# Reshaping a two-helix minibinder against AcuR

The surface this binder covered on the transcriptional regulator AcuR was mostly helical, with a loop at one edge. Alanines and larger nonpolar side chains lay among polar residues, with charged groups around the rim. The 66-residue minibinder set two helices against this patch.

Target sequence: MVMHTRSTEDFRERLLEAGVALFAETGYHGTGIKDIVERARVPKGSFYNYFESKEAFGAAILHHYAQEQAAEWKRYSLEAASSDPLLALRGIYERIVADYEDCEDRCGCLIGNFAGEIAQSSDLCRVAARSTVAEWRIGCTHYLRRGQEYGSVRRDLSADAMADLFWNAWEGSLLRMKLDDSVEPLKACVHSMFNLFFKSPQQRSSPV

Starting binder sequence: DDEDASLRTDMEFQRLMDKYSEKLGELIDIASSSSDDDDKKKKRKFIDKSLKELDDIIEEIKKLLR

All structures and outcomes here were computed, and none was measured in an experiment. A script chose the replacements, making each candidate from the current lead, meaning the best design up to that point.

## Along the binder's first helix

The first candidate combined S6D and F13L. Binder S6 had hydrogen-bonded to target R146, and F13 had rested against target H142. With both in place, the binder appeared to fall far behind the starting design in predicted binding. No reliable bound arrangement emerged. Losing an aromatic ring beside the histidine may have hurt, but neither replacement was tested alone.

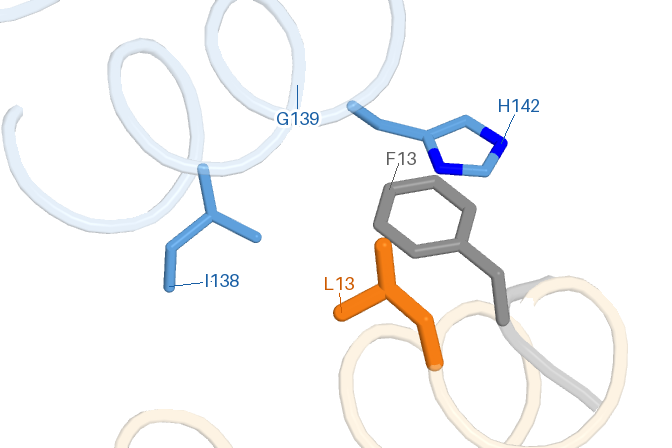
F13L near target I138, G139 and H142, with the old side chain gray, the new one orange and target residues blue. Throughout, dashed lines are the polar contacts of just the one model drawn; the discussion ignores those that don't recur across predictions.

Next came S21H and S32L. Binder S21 had hydrogen-bonded to target E135, while S32 had touched target A56 and shared a backbone-to-backbone hydrogen bond with target E52. The short version for this pair: much worse predicted binding. The binder's placement was uncertain, so crowding where two small serines had sat was only a possible explanation.

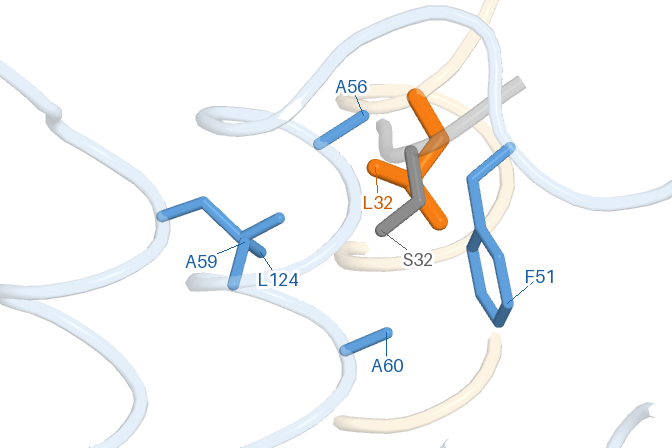
S32L beside target F51, A56, A59, A60 and L124.

D10W and L51R changed one residue on each helix. Binder D10 had made a hydrogen bond to target H142 and a salt bridge to target R146, and binder L51 had leaned on target V127. Once these were introduced, the predicted interaction weakened sharply, leaving no trustworthy pose. Removing an acid from one basic patch and adding arginine near another, target R126 and R130, could both have been costly.

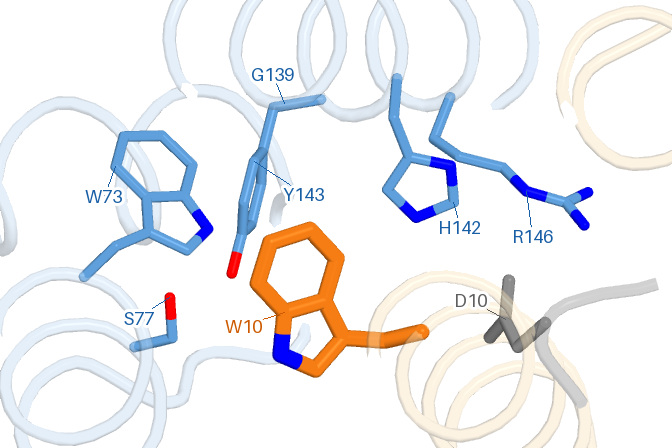
D10W with target W73, H142, Y143 and R146 among its neighbors.

Another candidate paired S6E with Y20H. Binder S6 had bonded to target R146, while Y20 had lain against target S131 and E135 and hydrogen-bonded to the S131 backbone. With these in place, the binder was predicted to outbind the starting design, and this candidate became the current lead.

Binder H20 touched target E135 and hydrogen-bonded to it, and binder S21 now bonded to that glutamate through its backbone. Histidine offers a compact ring that can donate a hydrogen bond to an acid, which may explain the gain. Binder E6 sat near the like-charged target E149, no obvious benefit, although the two effects were not separated.

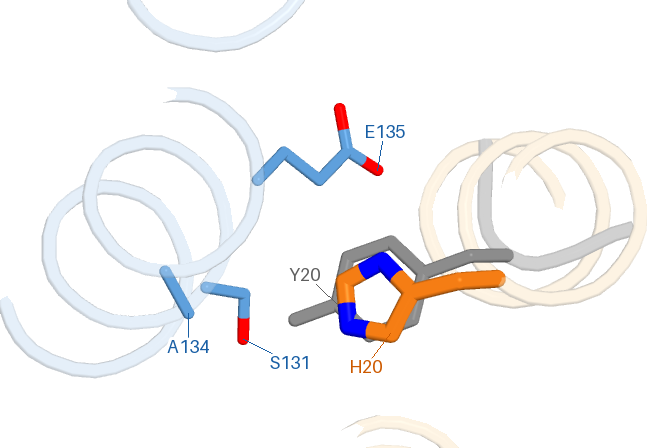
Y20H beside target S131, A134 and E135.

E6D and S32Q followed. Binder E6 had been near target E149, and S32 had held the backbone of target E52 while touching target A56. In short, the pair was predicted to make binding worse. D6 remained near the same negative charge. Q32 touched target F51 and A56 but lacked the backbone bond, and binder S34 and S35 lost hydrogen bonds to target Y48 and E52, respectively. Binder I28 also left target A128. The longer glutamine may have unsettled the fit along the target's loop.

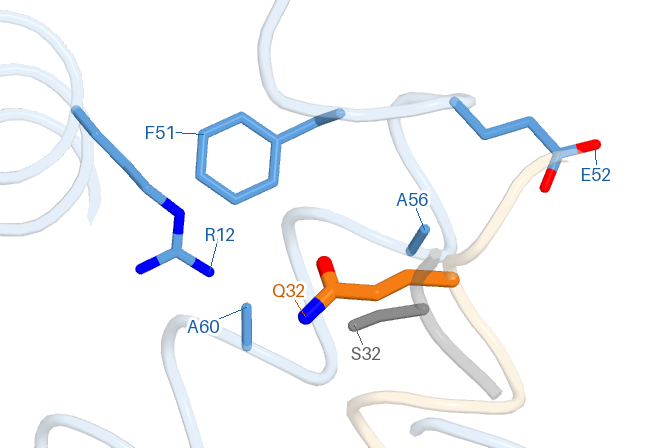
S32Q among target R12, F51, E52, A56 and A60.

## The helix ends and the connecting loop

A31F and L65P altered the ends of both helices. Binder A31 had touched target L124, and L65 had nestled against target T141, H142 and R145. Once both were introduced, the modelled interaction weakened. The binder could not be placed with confidence. Proline lacks the backbone NH that a helix uses for hydrogen bonding, and phenylalanine is much bulkier than alanine, so either could have been responsible.

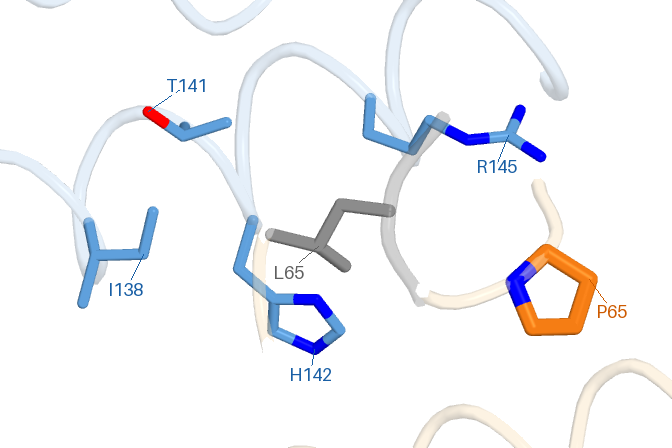
L65P, laid onto the earlier design's pose, beside target I138, T141, H142 and R145.

One candidate carried I28V, A31L, K62R and L65Y. Binder I28 had covered target A59, A60, H63 and A128, and A31 had met target L124. Binder K62 had touched target I138, with L65 against target T141, H142 and R145. With all four in place, the binder was predicted to underperform the current lead.

L31 and Y65 kept their predecessors' partners, V28 lost target A128, and binder L24 gained target H63. R62 formed a salt bridge with target D160 but also approached target R137. That repulsion may have offset the new attraction, though no single cause could be isolated.

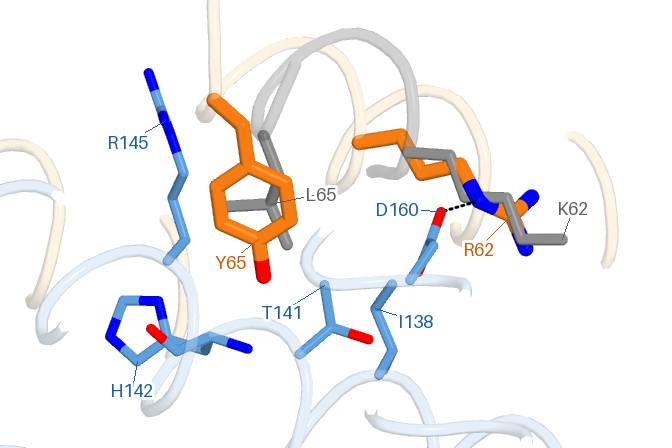
L65Y and K62R beside target I138, T141, H142, R145 and D160.

F13M and L65H replaced two binder residues that had both touched target H142, with L65 also reaching target T141 and R145. The short version here: worse binding was expected. M13 shifted to target I138, while H65 touched target T141 and hydrogen-bonded to target R145. Neither retained target H142, although binder D10 now pressed against it. That histidine plausibly preferred the cover of an aromatic ring and a leucine.

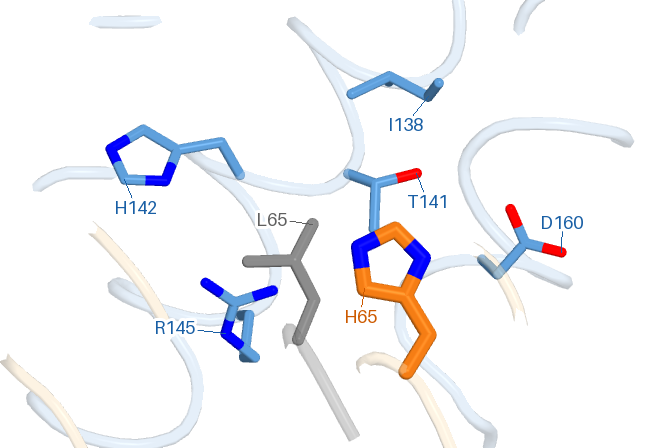
L65H near target I138, T141, H142, R145 and D160.

S34P came alone, in the binder's connecting loop, where serine had hydrogen-bonded to the backbone of target Y48. Once it was introduced, the predicted interaction strengthened, and P34 was carried forward. Proline traded the hydrogen bond for contact with target N49, Y50 and F51. Its nonpolar ring probably suited this aromatic stretch, and its restricted backbone may have steadied the binder's loop.

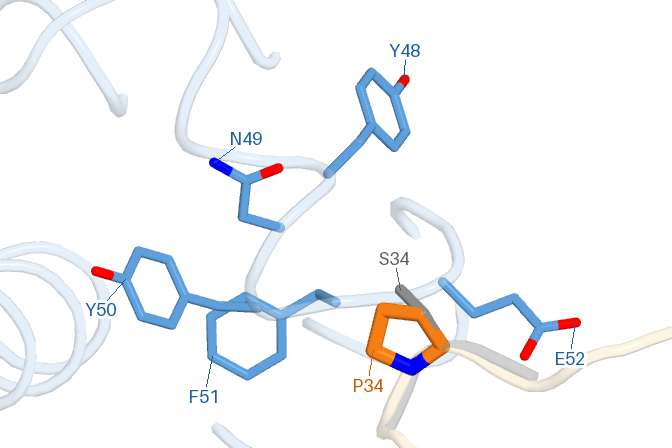
S34P beside target Y48, N49, Y50, F51 and E52.

## The middle of the interface

I58W changed a residue on the binder's second helix that had sat against target A134. With tryptophan in place, the binder was predicted to trail the current lead by a wide margin. W58 reached target A134, E135 and I138, but binder H20, K62 and L65 lost their contacts with target S131, I138 and T141, respectively. The large ring may have acted as a wedge, gaining contact locally while lifting other residues away.

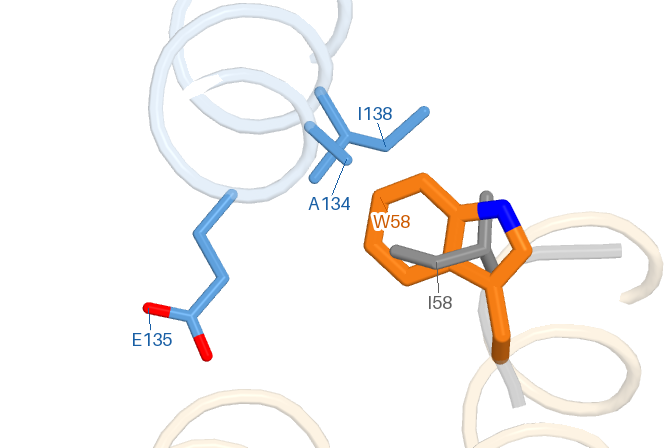
I58W against target A134, E135 and I138.

S32R was then combined with I58V. Binder S32 had engaged target E52 and A56, and I58 had touched target A134. The short version for these two: binding was predicted to be far weaker. There was no dependable complex to inspect. Leucine, glutamine and arginine at binder position 32 had now all accompanied losses, suggesting limited room there, though each came with another replacement.

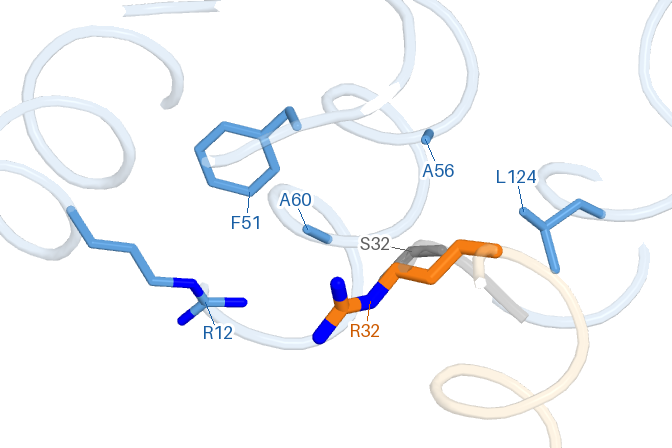
S32R among target R12, F51, A56, A60 and L124.

L24I moved a side-chain branch on the binder's first helix, where leucine had contacted target H63 and S131. Once it was made, the computed interaction weakened. I24 kept both partners and added target E135, so the contacts did not explain the loss.

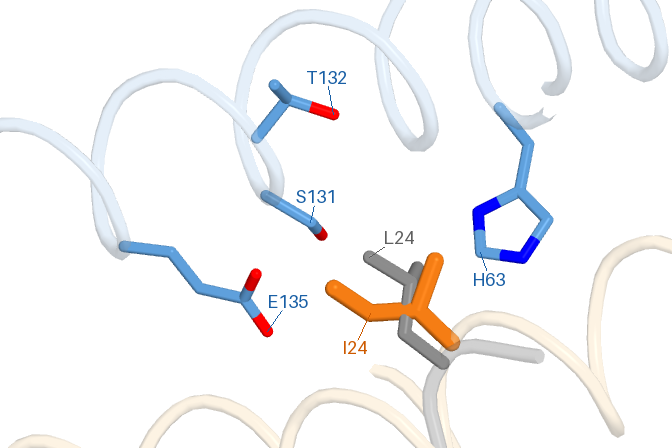
L24I beside target H63, S131, T132 and E135.

F13Y and I61L came together. Binder F13 had rested on target H142, and I61 on target I138. With this pair in place, the binder was expected to outbind the current lead, and both replacements were kept. Y13 and L61 had the same partners as before, while binder K43 lost its salt bridge to target E52 and binder K62 lost contact with target I138. Nothing in those changes accounted for the gain or showed which replacement mattered.

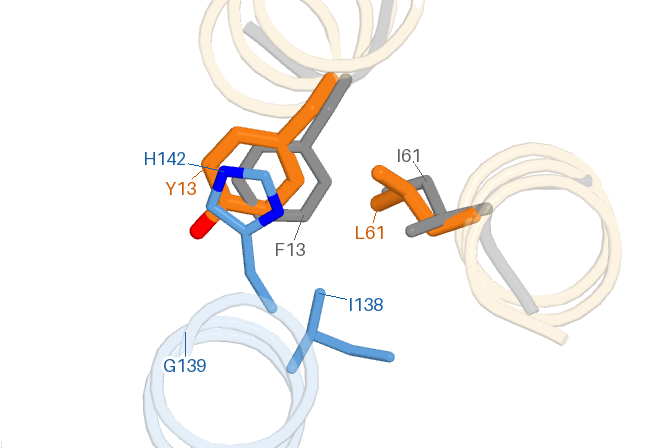
F13Y and I61L near target I138, G139 and H142.

## The charged rim and the alanine patch

A5R sat near the binder's N-terminus, where alanine had made no lasting contact with the target. The short version for A5R: no change in predicted binding. Arginine found no consistent partner either, presumably because the position lay outside the interface. The current lead kept A5.

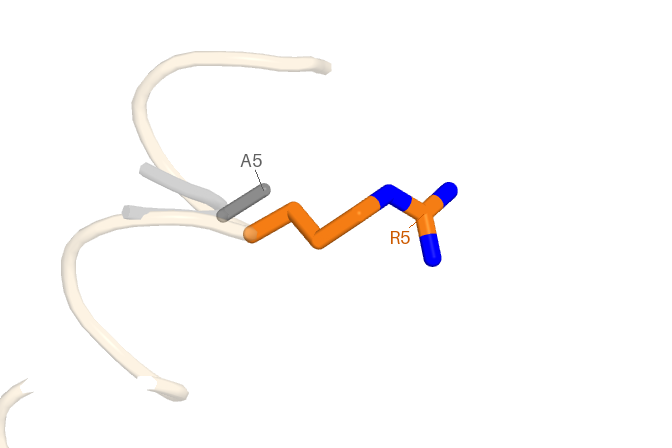
A5R, with no target residue close enough to be drawn.

I28V, A31T, L54I and R66A formed the next candidate. Binder I28 had covered target A59, A60, H63 and A128, and A31 had touched target L124. Binder L54 and R66 had only grazed target S131 and R145, respectively. Once all four were introduced, the predicted interaction weakened greatly.

V28 retained only target A60 and H63, T31 and I54 kept the old contacts, and A66 had no regular partner. Binder M17 lost target I138, although binder S32 gained target R12 and F51, and binder S35 bonded to target E52. Threonine and isoleucine branch close to the backbone and favor helices less than alanine and leucine, which might have contributed.

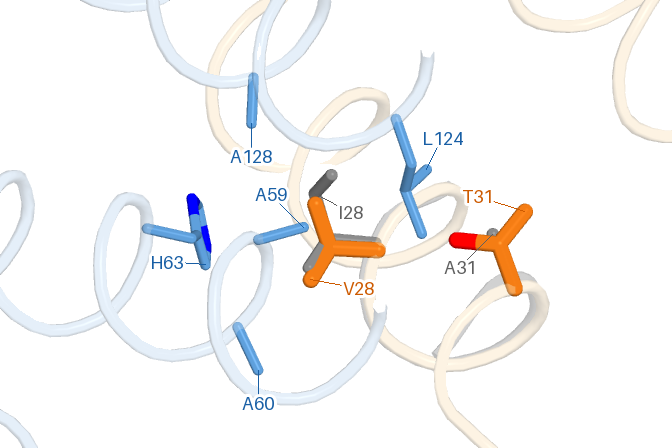
I28V and A31T beside target A59, A60, H63, L124 and A128.

D10K reversed the charge of the binder residue that had hydrogen-bonded to target H142. With lysine in place, the binder was predicted to fall short of the current lead. K10 made no persistent target contact. The lost bond, together with a positive charge near target R146, was a likely reason, consistent with the earlier candidate containing D10W.

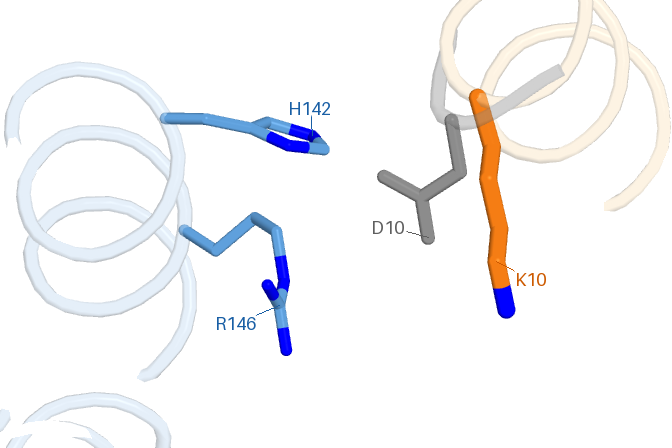
D10K near target H142 and R146.

T9I, G25T, I28V and L51E were tried together. Binder T9 and G25 had only brushed target R145 and H63, respectively. Binder I28 had spanned target A59, A60, H63 and A128, and binder L51 had touched target V127. In short, this set was predicted to improve binding, and it became the current lead.

I9 settled against target R145, and T25 hydrogen-bonded to target H63. Binder E51 kept target V127 while forming salt bridges with target R126 and R130. Elsewhere, binder L27 reached target L124, binder I58 reached target I138, and binder K43 regained its salt bridge to target E52. V28 touched only target A60 and H63 and had also appeared in two losing candidates, so it may merely have been tolerated. Better charge matching and fuller contact were plausible reasons, but the credit belonged to the group.

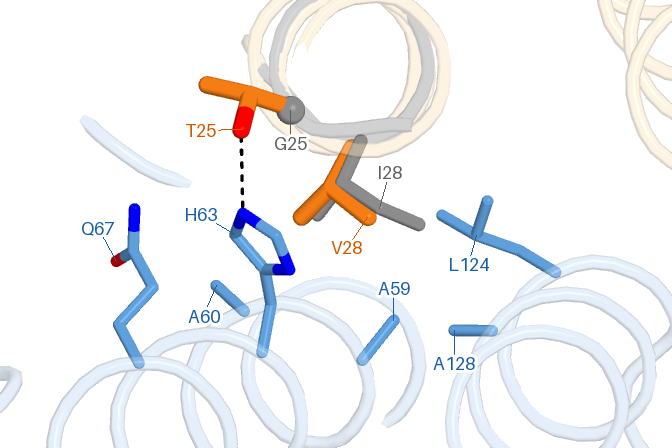
I28V and G25T among target A59, A60, H63, Q67, L124 and A128.

## What the AcuR surface asks of a binder

That last candidate was the best overall, with a confidently modelled interface and far better predicted binding than the start. It carried S6E, T9I, F13Y, Y20H, G25T, I28V, S34P, L51E and I61L.

Final binder sequence: DDEDAELRIDMEYQRLMDKHSEKLTELVDIASSPSDDDDKKKKRKFIDKSEKELDDIIEELKKLLR

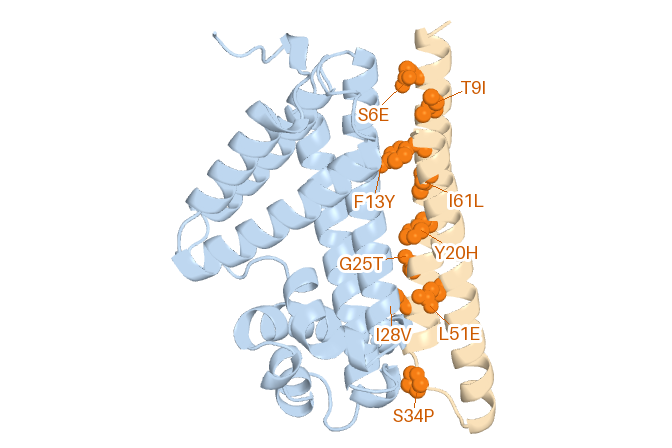
The whole final complex, with the target pale blue, the binder pale orange and side chains that differ from the start as orange spheres.

The predictions favored medium-sized nonpolar side chains through the middle: binder M17, I58 and L61 around target I138, and binder L24 against target H63 and S131. Around target H142, they favored an acid at binder position 10, an aromatic ring at 13 and leucine at 65. At the opposite end, they favored small residues at binder positions 31 and 32, with proline at 34 against the target's aromatic loop. That proline was the only gain traced to a single replacement.

The favored polar pairings, each acquired alongside other replacements, were binder H20 with target E135, binder T25 with target H63, and binder E51 with target R126 and R130. Binder D29 and D55 also formed salt bridges with target R12 and R130, respectively, though neither was varied.

The clearest things to avoid, according to the predictions, were tryptophan at binder position 58, isoleucine at 24 and lysine at 10. Larger residues at 31 or 32 and departures from leucine at 65 also fared poorly, but were tested only in combinations.